The target is a pyridoxamine 5'-phosphate oxidase family protein from an unclassified Streptomyces.

Target sequence: MNEFLAQPLVARVATSGPDIRPVWFLWEGGAFWWLTGSYSRLEQLLAEDSRVALVIDTCDVSAGTVFSVTCRGVAEVVPLDRARAVRKLTRYLGPEDRWPVRFSAPLDDPATKMVRLAPDRPPRLQDRSW

Starting minibinder sequence: SIVDELMRAYREDRPRYEALGPEGARSHLSKFIGPIFEALVEARKSGAPAEEIAAIERLIREFYGDDPP

Folding the sequences together gives this model.
Amino acid sequence: MNEFLAQPLVARVATSGPDIRPVWFLWEGGAFWWLTGSYSRLEQLLAEDSRVALVIDTCDVSAGTVFSVTCRGVAEVVPLDRARAVRKLTRYLGPEDRWPVRFSAPLDDPATKMVRLAPDRPPRLQDRSW
Amino acid sequence: SIVDELMRAYREDRPRYEALGPEGARSHLSKFIGPIFEALVEARKSGAPAEEIAAIERLIREFYGDDPP
Repeated sequence: MNEFLAQPLVARVATSGPDIRPVWFLWEGGAFWWLTGSYSRLEQLLAEDSRVALVIDTCDVSAGTVFSVTCRGVAEVVPLDRARAVRKLTRYLGPEDRWPVRFSAPLDDPATKMVRLAPDRPPRLQDRSW
Repeated sequence: SIVDELMRAYREDRPRYEALGPEGARSHLSKFIGPIFEALVEARKSGAPAEEIAAIERLIREFYGDDPP
């Protein structure tokens, strides 16, 4: 599971509404972490109802491989931890000095925060390959 | 202000890029998103009026939609 979640995959986060959005994530310290800020209404949505569901999956039909991780829990908006945000974005974009400005500029915005999701149950890697 | 200049440049080119369809509009916005974000940070630091900040935020949300940073 940890090896699967170490890949630069996309998580789909479902909130009340219903609403769903793709996020880049970091799996660290038994929690999922991602960014929110001026570009998203997520902080407002979580203030109304903090319950979320998250799924990360891969599907390679030609190889017949299908994997997923699903979890639920209460998401918490916390102050930006810049070092953690850099670890997260580096996994997708490589070294910080090479990031397009659309990814680096938000880190200087005081409205940018992190979302922490500690799963309510230990998540498992589900294998549905054939 | 630098925000007013960026918004004016964005609006002046918008009809040309919108005429190319949804991809054209997205391409137009992507040219300005970095400078617009930098202007937002500066506007917050300088204590700009709340309505000016909200207008910039609305434009940023238009570009990002639900796509991840």

Every structure and binding outcome described here comes from computation rather than experiment.

With glutamine in place of Arg44, in its second helix, the binder is predicted to grip the target worse. The arginine forms a salt bridge with target Asp109, hydrogen-bonds to Ser38 and rests against Pro110. Losing the charge is a plausible cause, but the variant cannot be placed reliably, so its contacts are unknown.

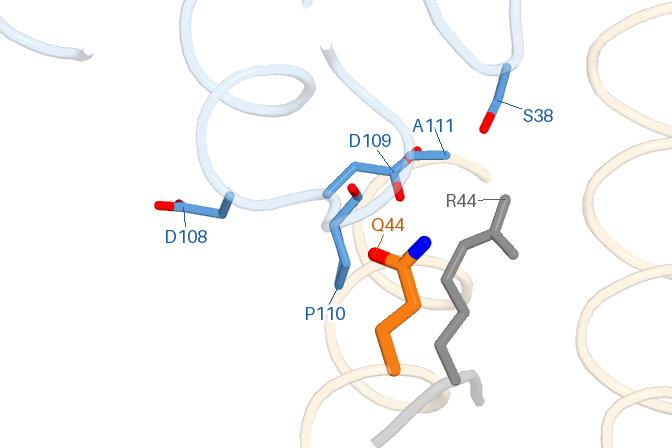
Glutamine (orange) in place of Arg44 (gray), overlaid on the earlier pose, with target residues including Ser38, Asp109 and Pro110 in blue. Only one of the repeated predictions is pictured each time, with dashes for its possible hydrogen bonds; the text goes by what most predictions agree on, which may be fewer bonds.

Predicted binding with aspartate in place of Pro35 improves greatly, and this design becomes the current lead. Neither residue touches the target steadily, so the benefit may come from relieving the second helix of a proline. Binder Glu38 and Glu57 now reach target Val101 and Ser38 respectively, while binder Phe37 and Tyr64 lose some contacts.

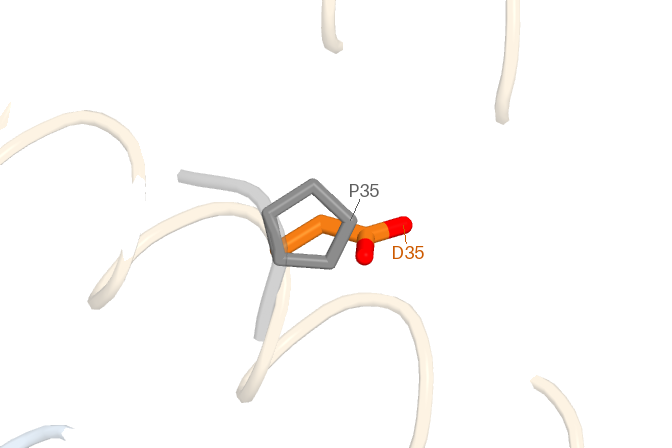
Aspartate in place of Pro35, with no target residue near enough to draw.

Carrying threonine in place of Val41, the binder is expected to fall far short of the current lead. The valine, in the second helix, lies against target Asp108 and Asp109, whereas threonine only grazes Asp108. The two side chains are similar in shape, which suggests that exchanging a methyl for a hydroxyl is costly here.

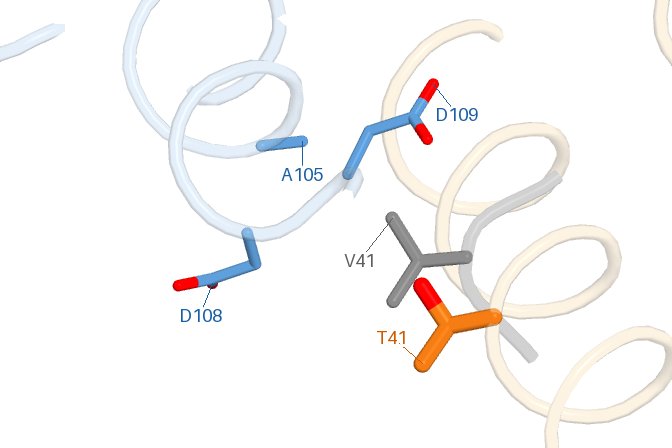
Threonine in place of Val41, beside target Ala105, Asp108 and Asp109.

With alanine in place of Val41, the modelled grip is much weaker. Alanine keeps no steady target contact, and binder Glu38 loses its contact with target Val101. Being nonpolar is apparently insufficient if the side chain is too short to reach the target's aspartates.

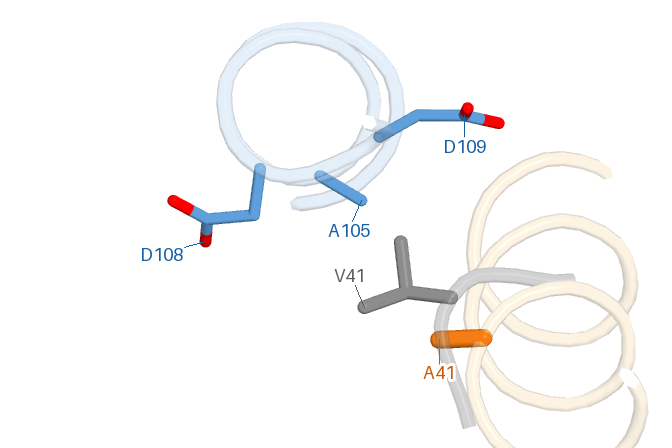
Alanine in place of Val41, beside target Ala105, Asp108 and Asp109.

Computed binding with tyrosine in place of Pro68 worsens. In the binder's terminal loop, proline brushes target Pro22 and Val23, while tyrosine settles against target Tyr39 instead. The large ring may fit poorly where the proline sits.

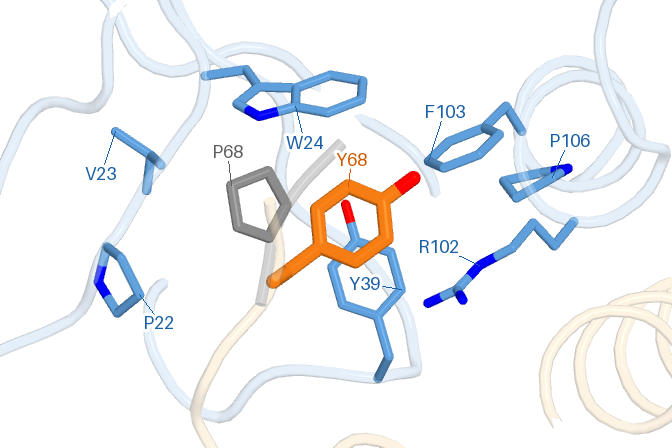
Tyrosine in place of Pro68, among target residues including Pro22, Val23 and Tyr39.

A design with histidine in place of Val41 is predicted to underperform the current lead by a wide margin. The larger, polar ring only skims target Asp108 and loses Asp109. A new salt bridge between binder Asp66 and target Arg21 does not compensate. Together, the replacements here suggest a need for valine's combination of size and nonpolar surface.

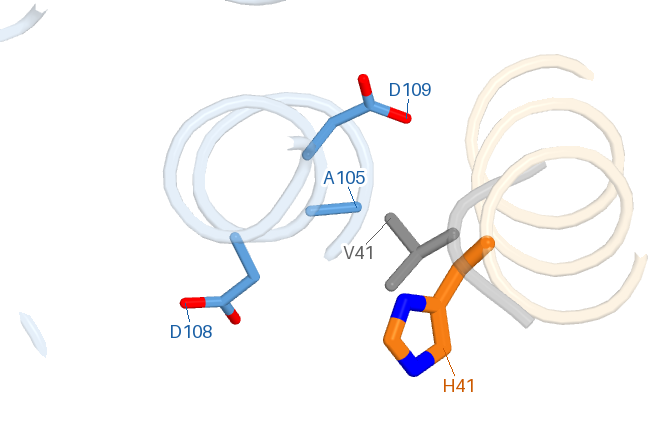
Histidine in place of Val41, beside target Ala105, Asp108 and Asp109.

With aspartate in place of Ser30, the binder is expected to hold the target less well. This second-helix serine scarcely meets target Arg102, whereas aspartate contacts Pro100, Val101 and Arg102 and hydrogen-bonds to the backbone of the latter two. These gains do not explain the result, though the cost of stripping water from a carboxylate may outweigh them.

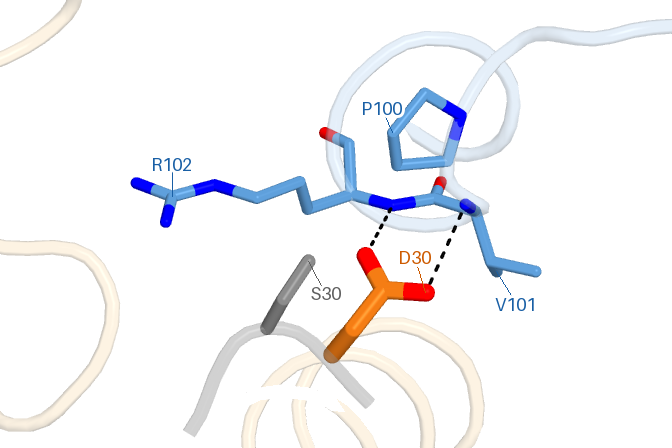
Aspartate in place of Ser30, near target Pro100, Val101 and Arg102.

Predicted binding with lysine in place of Arg44 holds, and the lead keeps its arginine. Lysine preserves the salt bridge to target Asp109 while giving up contact with Pro110 and Ala111. Set beside the glutamine result, this points to positive charge as the main requirement.

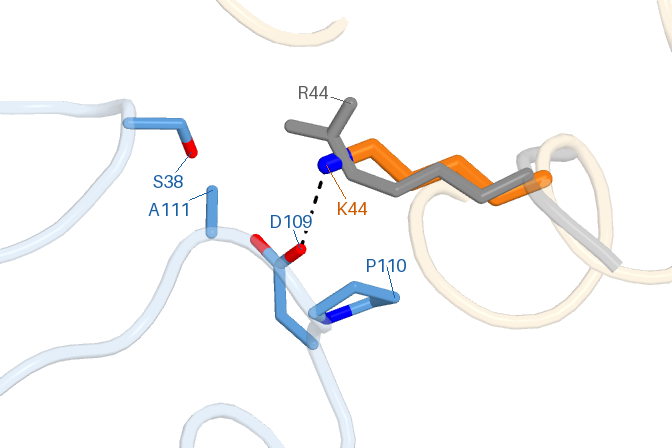
Lysine in place of Arg44, with target Ser38, Asp109, Pro110 and Ala111.

Bearing valine in place of Phe37, the binder trails far behind the current lead in computed binding. The ring extends from the second helix to target Tyr39 and Pro106; valine touches Ala105 and Pro106 but misses Tyr39. Lost aromatic packing probably matters, and valine is also less suited to a helix.

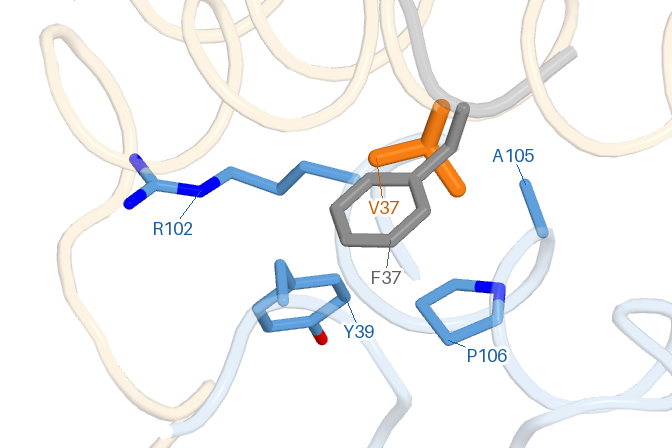
Valine in place of Phe37, with target Tyr39, Arg102, Ala105 and Pro106.

With serine in place of Pro68, the predicted grip is about the same, and proline stays. Serine sits against target Val23, which proline only brushes, and binder Asp66 forms a salt bridge with target Arg21. This loop position seems to accept a small residue more readily than a bulky one.

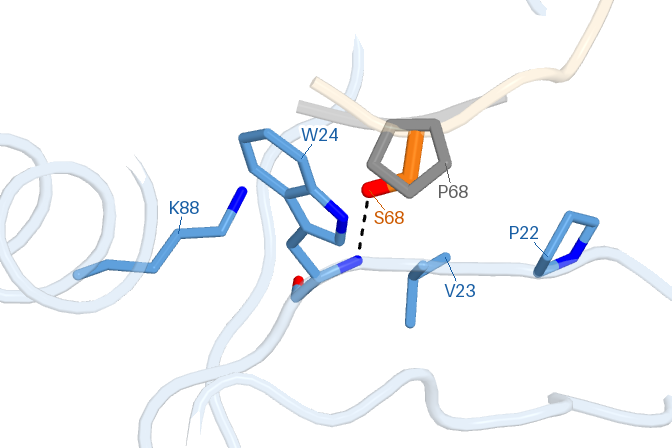
Serine in place of Pro68, near target Pro22, Val23, Trp24 and Lys88.

Modelled binding with glutamine in place of Glu57 worsens. The glutamate, in the third helix, rests against target Ser38, and glutamine hydrogen-bonds to that same residue. The contacts do not account for the decline, although the negative charge may contribute in ways they miss.

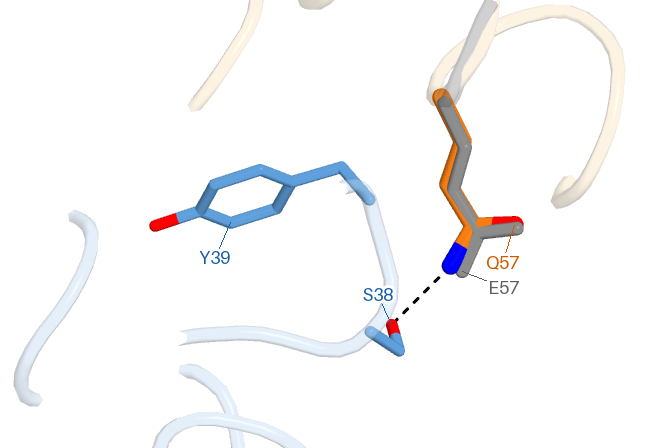
Glutamine in place of Glu57, beside target Ser38 and Tyr39.

Carrying tryptophan in place of Tyr64, the binder is predicted to outperform the current lead, and the replacement is kept. The third-helix tyrosine lies against target Arg102, whereas tryptophan meets Tyr39, Phe103 and Pro106. Its broader ring plausibly covers this largely nonpolar patch better, even though binder Pro69 loses contact with target Phe103.

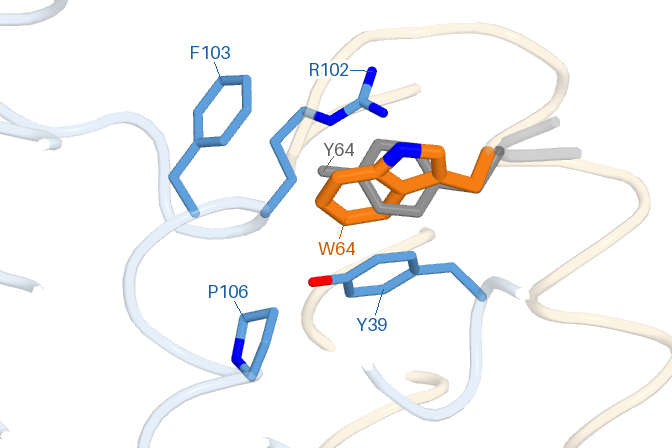
Tryptophan in place of Tyr64, among target Tyr39, Arg102, Phe103 and Pro106.

With leucine in place of Ile33, the binder is computed to grip better, and this design becomes the current lead. Both residues pack against target Arg102, and binder Arg61 gains a contact with target Ser40. Since the local partner is unchanged, the gain may reflect leucine's greater helix propensity or a subtly better fit.

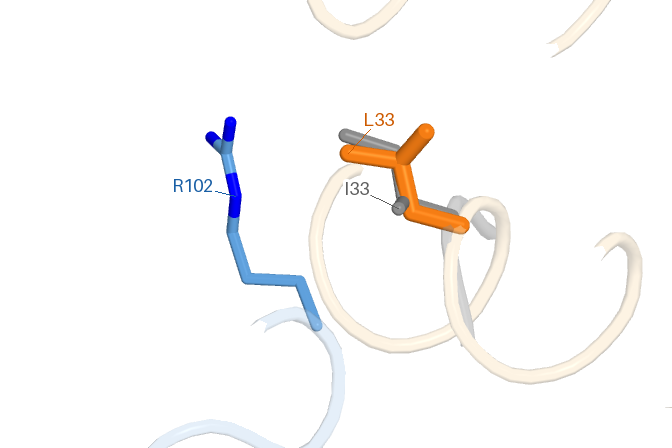
Leucine in place of Ile33, beside target Arg102.

Expected binding with tryptophan in place of Leu29 worsens sharply. The ring reaches from the second helix onto target Arg102, which leucine hardly touches, but the binder shifts. Binder Ser30, which in the current lead hydrogen-bonds to the backbone of target Val101 and Arg102, loses those bonds. The added bulk seems to displace an arrangement worth more than the new contacts.

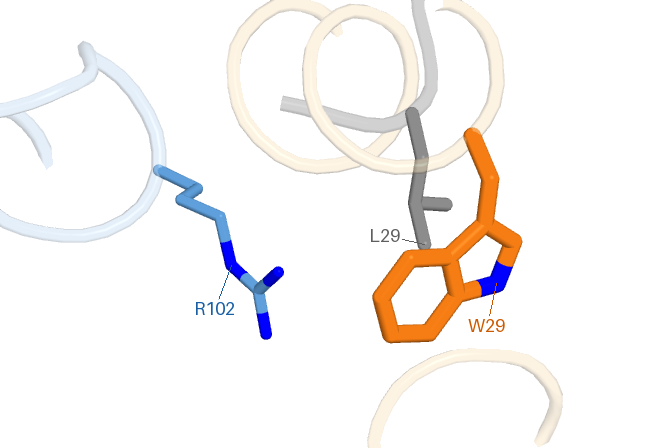
Tryptophan in place of Leu29, beside target Arg102.

A design with serine in place of Leu40 is predicted to underperform the current lead. Leucine makes only glancing contact with target Ser38 and Asp109, and serine only with Asp109. Binder Phe37 and Arg44 both lose their hold on target Ser38, so leucine may serve to position these second-helix neighbours.

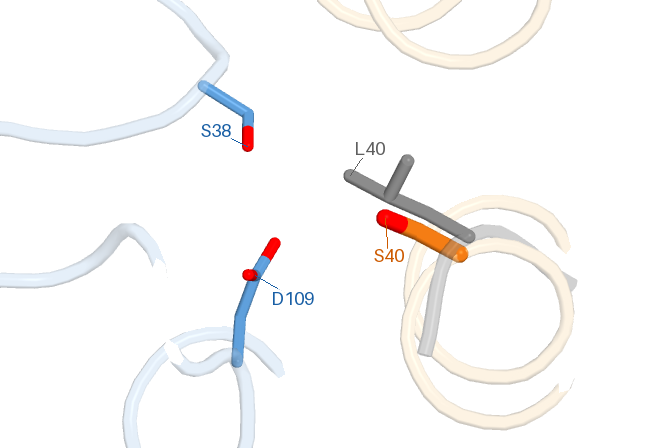
Serine in place of Leu40, near target Ser38 and Asp109.

With tyrosine in place of Arg61, the modelled grip is far weaker. This third-helix arginine lies along target Tyr39, Ser40 and Arg41, despite sharing the last one's charge. Tyrosine only grazes target Tyr39 and Arg41, the binder moves, and its Ser30 loses its hydrogen bonds to the target. A long, flexible chain appears to fit here better than a rigid ring.

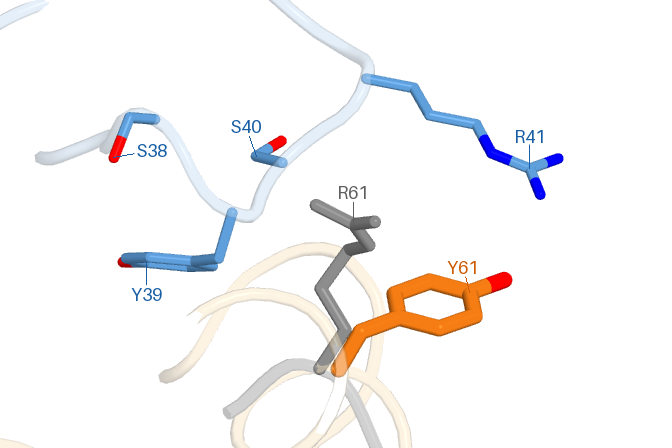
Tyrosine in place of Arg61, with target Ser38, Tyr39, Ser40 and Arg41.

Predicted binding with arginine in place of Asp67 worsens greatly. In the terminal loop, aspartate forms a salt bridge with target Arg102, and the replacement puts a positive charge there instead. Repulsion is the likely cause, and may also explain why binder Ser30 loses its hydrogen bonds to that part of the target.

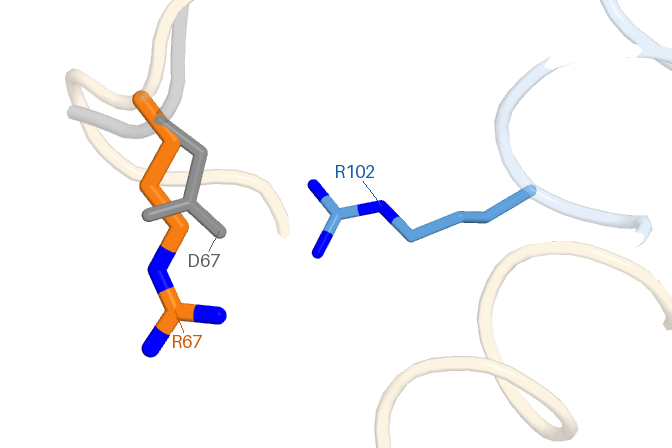
Arginine in place of Asp67, beside target Arg102.

Bearing tyrosine in place of Pro69, the binder is expected to fall short of the current lead. The terminal proline nestles against target Val23, Leu35 and Tyr39, while its backbone hydrogen-bonds to Lys88 and the backbone of Trp24. Tyrosine contacts target Pro22, Val23 and Trp24 without those bonds, suggesting that the compact proline seats the chain end better.

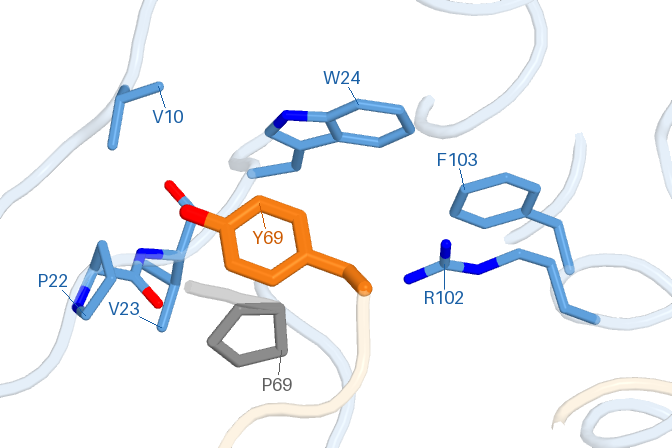
Tyrosine in place of Pro69, with the earlier binder overlaid on the new pose, near target residues including Pro22, Val23 and Trp24.

The best design overall carries aspartate in place of Pro35, tryptophan in place of Tyr64 and leucine in place of Ile33, and is predicted to bind far better than the starting minibinder, with a confidently modelled interface.

Final sequence: SIVDELMRAYREDRPRYEALGPEGARSHLSKFLGDIFEALVEARKSGAPAEEIAAIERLIREFWGDDPP

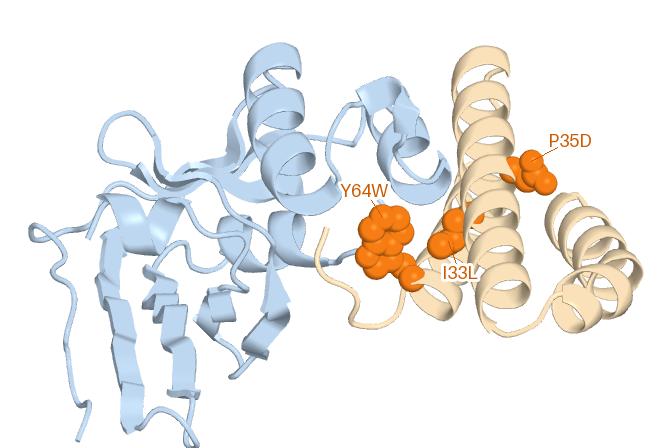
The final complex, with the target pale blue, the binder pale orange and the side chains that differ from the start as orange spheres.

Against this target, the predictions favor large aromatic residues at binder positions 37 and 64, covering the patch around target Tyr39 and Pro106. They also favor complementary charges: arginine or lysine at binder position 44 for target Asp109, and aspartate at binder position 67 for target Arg102. In the binder's second helix, they prefer valine at 41, leucine at 29, 33 and 40, serine over aspartate at 30, and aspartate over proline at 35, although that position makes no steady target contact. The third helix fares better with Glu57 and Arg61 retained, and the tail with proline or serine at 68 and proline at 69.

The predictions disfavor bulky rings at binder positions 29, 61, 68 and 69, smaller or more polar residues at 40 and 41, loss of the ring at 37, neutralizing 44 or 57, and reversing the charge at 67. An added contact alone is a poor guide, since several replacements gain one and still lower predicted binding.